Q: The target is the DnaA N-terminal domain-containing protein from Gemmatimonadota: MTMIPTRWRTLVHDQLESAQRRAQQAERHLADDDGGRALQEAYPAVVAGATIRVWIESPPWQHVMTPEAMHRRVQENLPSLFAALAGMDVQQVLTSPWRTTDARKYVVEARGFIDATAELTAPWLAQK

The starting binder is a nanobody, numbered sequentially along its chain: QVQLVESGGGLVQAGDSLRLSCAASGRTSSIYVMAWFRQAPGKEREFVAAIDIRYFITYYADSVRGRFTISKDNAKNTVNLRMNSLKSEDTAIYYCAAYEESGYFPEELEILYPYWGQGTQVTVSS

Predicted structure:
């Protein structure tokens, strides 16, 4: 079991908390019939979650990874709906108007993905 | 090649909140990290917060953690620093900084940042 430095434990905790807050905001935007803003919250949450999963697989205080490898590993950790978006111009996706009915599927997947990611990190955050 | 312009500074009382904004222009497509630093009179410039805009990972100095929030507004192409529960020791000139090459970690080292704004004054009276 690899020891995780306190600074890295704090960083992971903060990113998860931020991602969870973004998922809540995305749900609020759906309730306000604003699918575009819902996506603007959900996408960053999912990408941060995928990045955390890469850190668990290859802890950055122990492994050197090229930017290209990091990008590839993050893409591989995206859940299916968001992985499909990754093949598109992300900036255009994030700034496009989204119907609430379309955005809802993404927000639901984001919430499940963030919850699962939090469970994966729990042993690390318990001072491992 | 990249220009950074800060705004939102001002005079506030302890306990107040303030939002700083940094607008980036020029050849920004390869900017990966944007950050805030601050310099109080007679002190060395210190790291405040950074955001990796590819992965939306945020970093905070211990002195501001829990009080400040850094975020990116994709619609406006700006990075914001929301500062809550301000203290007199937060008084400083706040600078926006950015770097375009993918130097990962540690984002707190100011030597990594080739692009800097001119700064915006934040003054917190007791």
């Amino acid at each position: 079991m690899t020891m995780i430095p306190t600074r890295w434990r704090t960083l992971v905790h903060d990113q998860l908390e931020s991602a969870q807050r973004r998922a809540q905001q995305a749900e609020r935007h759906l309730a306000d019939d604003d699918g575009g803003r819902a996506l603007q919250e959900a996408y960053p949450a999912v990408v941060a979650g995928a990045t955390i999963r890469v850190w668990i697989e290859s802890p950055p205080w122990q492994h050197v990874m090229t930017p290209e490898a990091m990008h590839r590993r993050v893409q591989e950790n995206l859940p299916s709906l968001f992985a499909a978006l990754a093949g598109m111009d992300v900036q255009q996706v994030l700034t496009s108007p989204w119907r609430t009915t379309d955005a809802r599927k993404y927000v639901v997947e984001a919430r499940g993905f963030i919850d699962a990611t939090a469970e994966l990190t729990a042993p690390w955050l318990a001072q491992k | 090649q990249v220009q950074l312009v800060e705004s939102g500074g001002g005079l506030v009382q302890a306990g107040d909140s303030l939002r700083l904004s940094c607008a980036a222009s020029g050849r920004t497509s390869s900017i990966y990290v944007m950050a805030w630093f601050r310099q109080a009179p007679g002190k060395e410039r210190e790291f405040v917060a950074a955001i990796d805009i590819r992965y939306f990972i945020t970093y905070y100095a211990d002195s501001v953690r829990g009080r400040f929030t850094i975020s990116k507004d994709n619609a406006k192409n700006t990075v914001n620093l929301r500062m809550n529960s301000l203290k007199s020791e937060d008084t400083a000139i706040y600078y926006c900084a950015a770097y375009e090459e993918s130097g990962y970690f540690p984002e707190e080292l100011e030597i990594l940042y080739p692009y800097w704004g001119q700064g915006t004054q934040v003054t917190v009276s007791s």

Where do they meet?

A: On a mostly helical surface. In the binder's CDR2, Tyr55, Phe56 and Ile57 cover a largely nonpolar patch around target Val47 and Thr51, and Thr58 hydrogen-bonds to target Gln15. Binder Arg65 pairs with target Asp14, and CDR3's Phe105 rests against target Arg7 and Trp8. All structures and binding effects here are computed, not observed. Each variant is compared with the reference, the best design so far.

Q: Would the binder's Ile57Phe variant outcompete the reference?

A: No, it is predicted to lose heavily. Ile57 nestles among target Gln15, Ala48, Thr51 and Trp55, whereas the variant has no reliable pose. The ring is probably too bulky for that space.

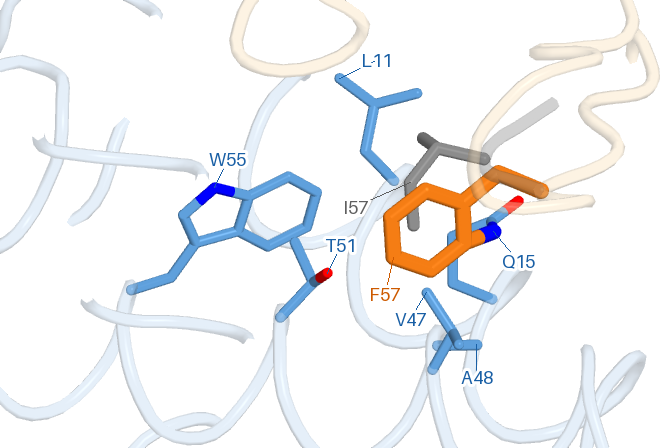
Ile57Phe near target Gln15, Ala48, Thr51 and Trp55, with the old side chain gray, the new one orange and target residues blue. These views use one predicted model apiece and draw its polar contacts as dashes; a bond that most other predictions lack is treated as absent in the text.

Q: True or false: Phe56Asn would favor binding.

A: False; predicted binding falls sharply. Phe56 lies against target Tyr43, Pro44 and Val47, and no convincing pose emerges without it. A small polar amide likely cannot cover this hydrophobic surface.

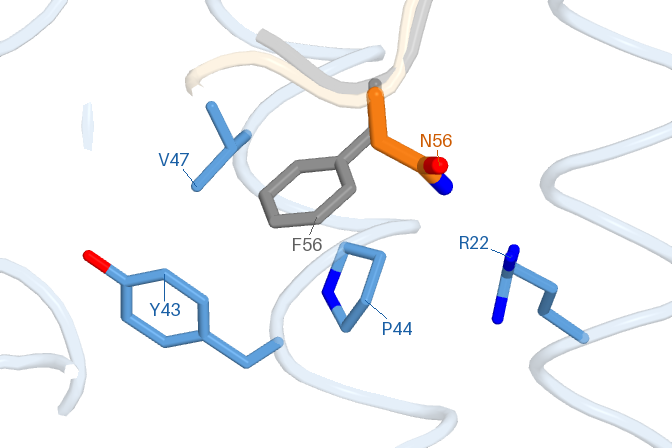
Phe56Asn, laid onto the reference pose, near target Tyr43, Pro44 and Val47.

Q: What would you anticipate from Tyr59Val, also in CDR2?

A: Essentially no predicted change. Tyr59 leans on target Leu11, while valine only grazes Leu11 and Arg7. Binder Tyr104 gains target His63 and Val64, and Phe105 leaves Arg7. The ring at 59 seems dispensable.

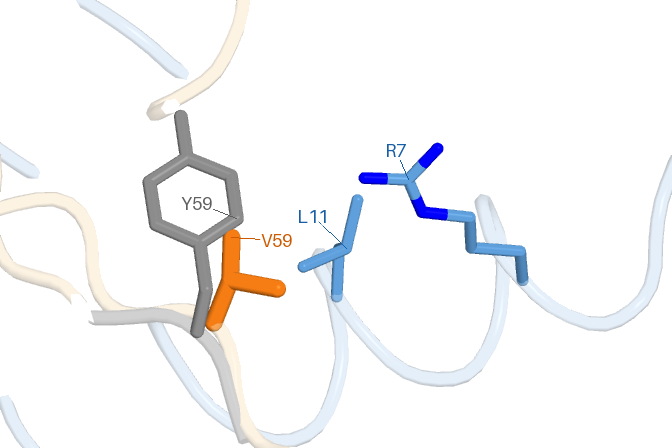
Tyr59Val beside target Arg7 and Leu11.

Q: Would Ile57Asp beat the reference?

A: No, it is expected to fare far worse, with no dependable pose. Burying a carboxylate where isoleucine meets target Ala48 and Trp55 is probably costly.

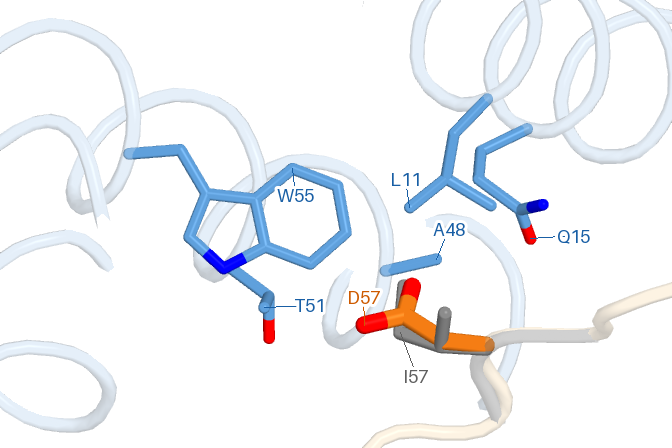
Ile57Asp, laid onto the reference pose, near target Ala48, Thr51 and Trp55.

Q: True or false: Tyr104Phe, in CDR3, would favor binding.

A: False; binding is predicted to stay level. Tyrosine skims target Trp8 and phenylalanine skims target Met65, so the hydroxyl apparently adds little in this design. Binder Arg54 gains a hydrogen bond and packing with target His71.

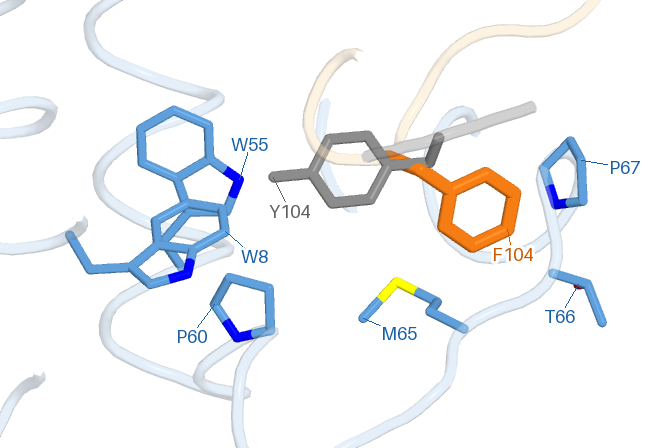
Tyr104Phe near target Trp8, Trp55 and Met65.

Q: What would you expect from Ile111Thr, further along CDR3?

A: A predicted improvement, making this the new reference. Neither side chain holds a steady contact with the target, and binder Phe105 loses its packing on target Arg7. The contacts do not explain the gain.

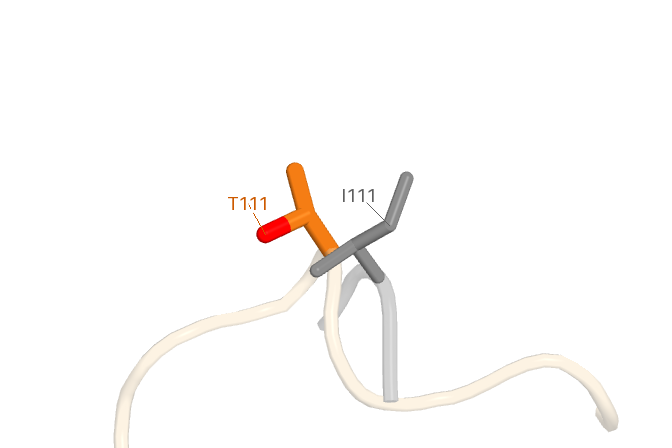
Ile111Thr, with no target residue close enough to draw.

Q: Would Tyr55Leu outcompete this reference?

A: Plausibly not; the predictions are evenly matched. Binder Tyr55 now touches target Val47, Met70 and Val74 and hydrogen-bonds to His71's backbone. Leucine keeps only Met70 and Val74, while binder Tyr32 picks up target Pro67. A sizeable hydrophobic side chain may suffice here.

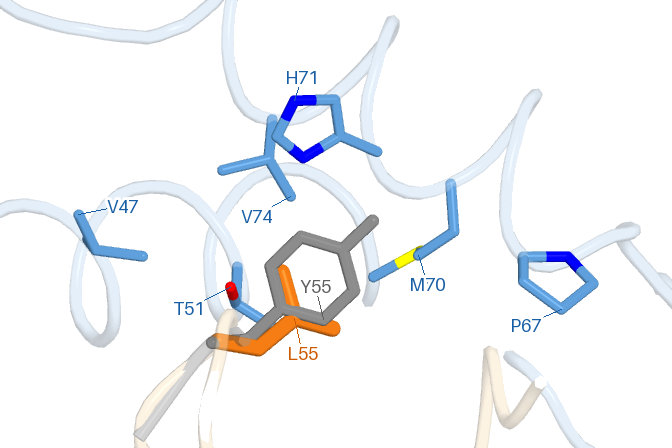
Tyr55Leu near target Val47, Met70, His71 and Val74.

Q: True or false: Tyr55Gly would favor binding.

A: False; the predicted loss is large, and the pose becomes uncertain. Glycine has no side chain to cover target Met70 and Val74, and may also loosen the loop.

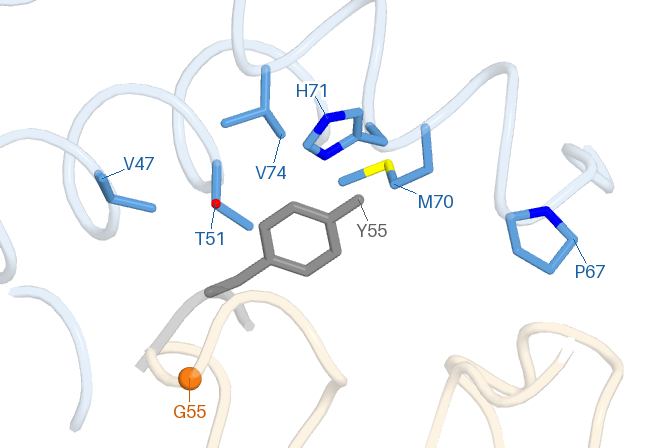
Tyr55Gly near target Val47, Met70 and Val74.

Q: What would you anticipate from Ile57Asp now that Thr111 is present?

A: A steep predicted decline, again without a trustworthy pose. The charge presumably still suits the space between target Ala48, Thr51 and Trp55 poorly.

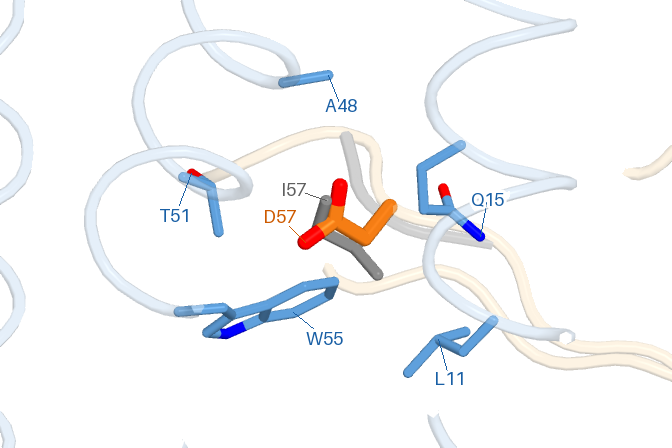
Ile57Asp, laid onto the Thr111 reference's pose, near target Gln15, Ala48, Thr51 and Trp55.

Q: Would Tyr55Pro outdo the reference?

A: No, it is predicted to fall far behind, with no settled pose. Proline probably lacks tyrosine's reach toward target Met70 and Val74, and its constrained backbone could distort CDR2.

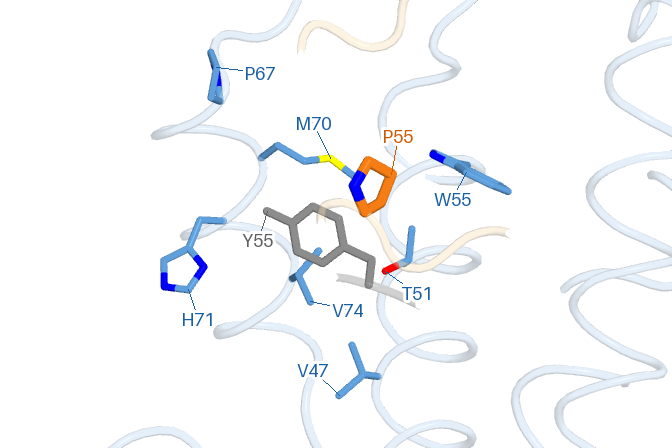
Tyr55Pro, laid onto the reference pose, near target Val47, Met70 and Val74.

Q: True or false: Ile57Met would favor binding.

A: False; it is predicted to weaken binding. Methionine touches the same target residues, Gln15, Ala48, Thr51 and Trp55. Binder Thr58 loses a hydrogen bond to Gln15, while Glu101 gains target Pro67. A flexible chain may fill this space less snugly than branched isoleucine.

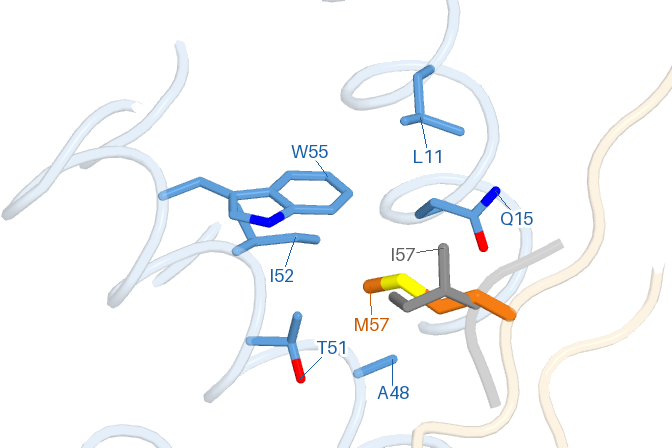
Ile57Met among target Gln15, Ala48, Thr51 and Trp55.

Q: What would you expect from Tyr55Glu?

A: A large drop in predicted binding, with no credible pose. Glutamate has length, but its charge likely mismatches the nonpolar target Val47, Met70 and Val74 that tyrosine covers.

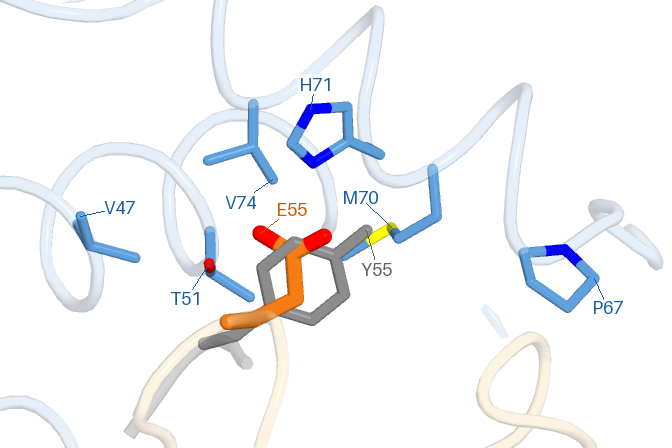
Tyr55Glu near target Val47, Met70 and Val74.

Q: Would Tyr55Val outcompete the reference?

A: No, it is expected to lose. Valine keeps target Val47 and Val74 but gives up Met70 and the His71 hydrogen bond, although binder Tyr104 gains packing and a backbone hydrogen bond at target Met65. Leucine also lacks the His71 bond yet holds level, so reaching Met70 may be what matters.

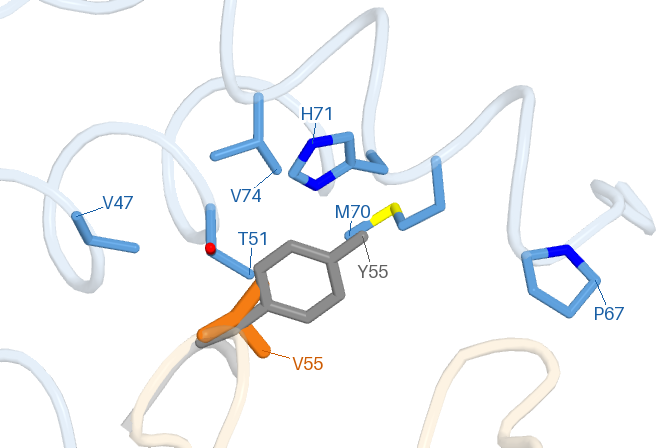
Tyr55Val near target Val47, Met70, His71 and Val74.

Q: True or false: Arg54Ile, in CDR2, would favor binding.

A: False; predicted binding is about the same. Arginine lies against target His71 and hydrogen-bonds to it, whereas isoleucine merely brushes target Val47. The His71 interaction therefore seems optional.

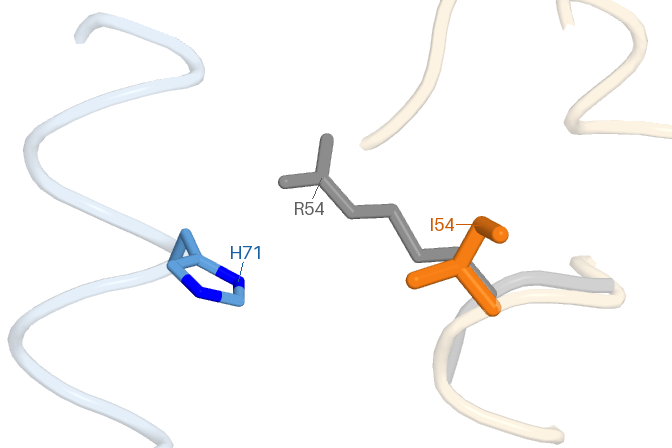
Arg54Ile beside target His71.

Q: What would you anticipate from Phe56Leu?

A: A severe predicted decline, with no reliable pose. Leucine is hydrophobic yet fares as poorly as asparagine, suggesting that target Tyr43, Pro44 and Val47 need the breadth of a flat ring.

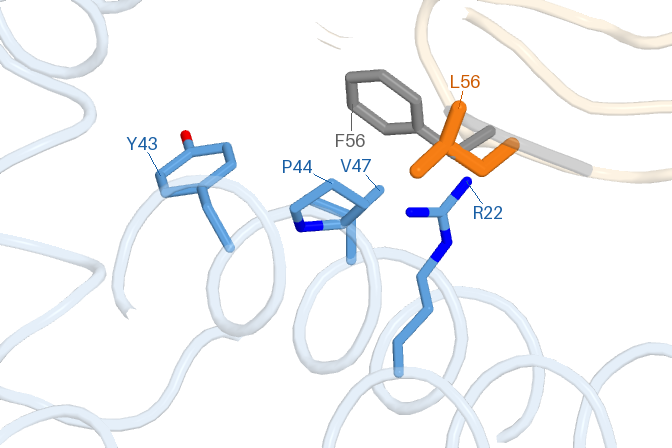
Phe56Leu near target Tyr43, Pro44 and Val47.

Q: Would Glu108Asp, in CDR3, beat the reference?

A: Yes, it is predicted to, and it becomes the reference. Glutamate forms a salt bridge with target Arg7, which the shorter aspartate only grazes. Binder Tyr55 gains target Thr51, Tyr104 gains target Val64, and Thr58 loses a hydrogen bond to target Gln15. The added packing may help, but the local contact does not explain the result.

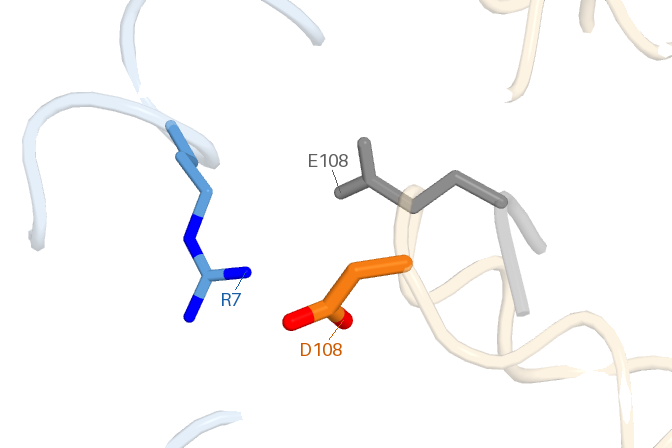
Glu108Asp beside target Arg7.

Q: True or false: Ser102Glu, also in CDR3, would favor binding.

A: True, by prediction, and the edit is kept. Serine has no steady contact, whereas glutamate reaches target Pro67, probably with its nonpolar stem. Binder Ile57 gains target Leu11, Thr58 regains its Gln15 bond, and Tyr104 hydrogen-bonds to target Trp55. Binder Arg65 leaves target Thr10, and Tyr104 leaves Val64. The benefit may be spread across these shifts.

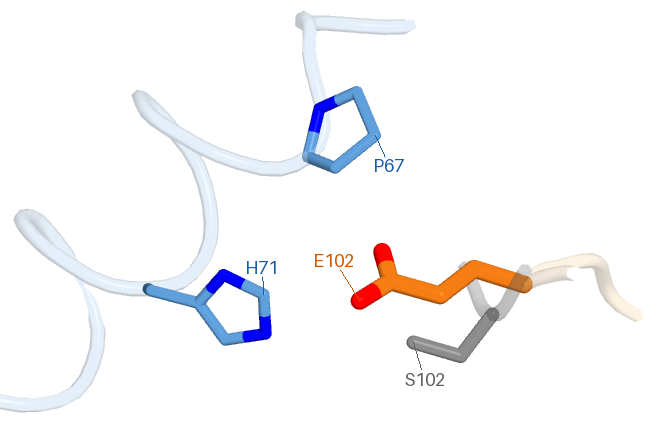
Ser102Glu near target Pro67 and His71.

Q: Which design comes out best?

A: The one carrying Ile111Thr, Glu108Asp and Ser102Glu, predicted to bind far better than the start, with a confidently modelled interface: QVQLVESGGGLVQAGDSLRLSCAASGRTSSIYVMAWFRQAPGKEREFVAAIDIRYFITYYADSVRGRFTISKDNAKNTVNLRMNSLKSEDTAIYYCAAYEEEGYFPEDLETLYPYWGQGTQVTVSS

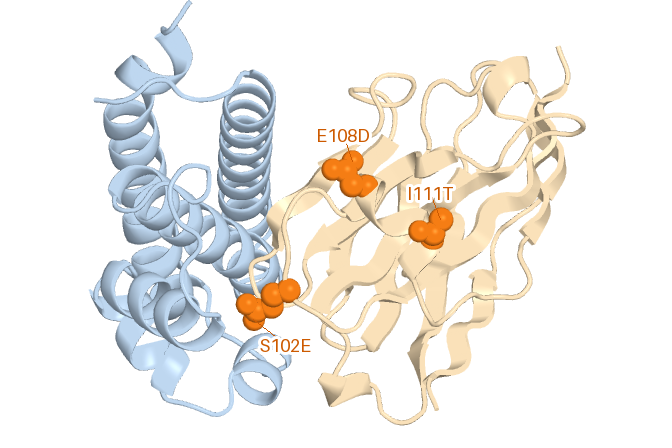
The whole final complex, with the target pale blue, the binder pale orange and the side chains that differ from the start as orange spheres.

Q: What does this target want from a binder?

A: The predictions favor a closely fitted hydrophobic core in CDR2. Binder position 55 needs tyrosine or leucine to reach target Met70 and Val74. Position 56 needs phenylalanine's ring against target Tyr43, Pro44 and Val47, and 57 needs compact, branched isoleucine between target Ala48, Thr51 and Trp55.

Around that core, the final model has binder Thr58 bonded to target Gln15, Arg65 paired with target Asp14, and Tyr104 and Phe105 against target Trp8. Binder Glu107 and Asp108 both form salt bridges with target Arg7 in that model. Glutamate at 102 and threonine at 111 are also favored, while 54, 59 and 104 each tolerate the one substitution tried.

The predictions disfavor acidic side chains at 55 or 57, small residues or proline at 55, a bulky ring or flexible chain at 57, and losing the ring at 56.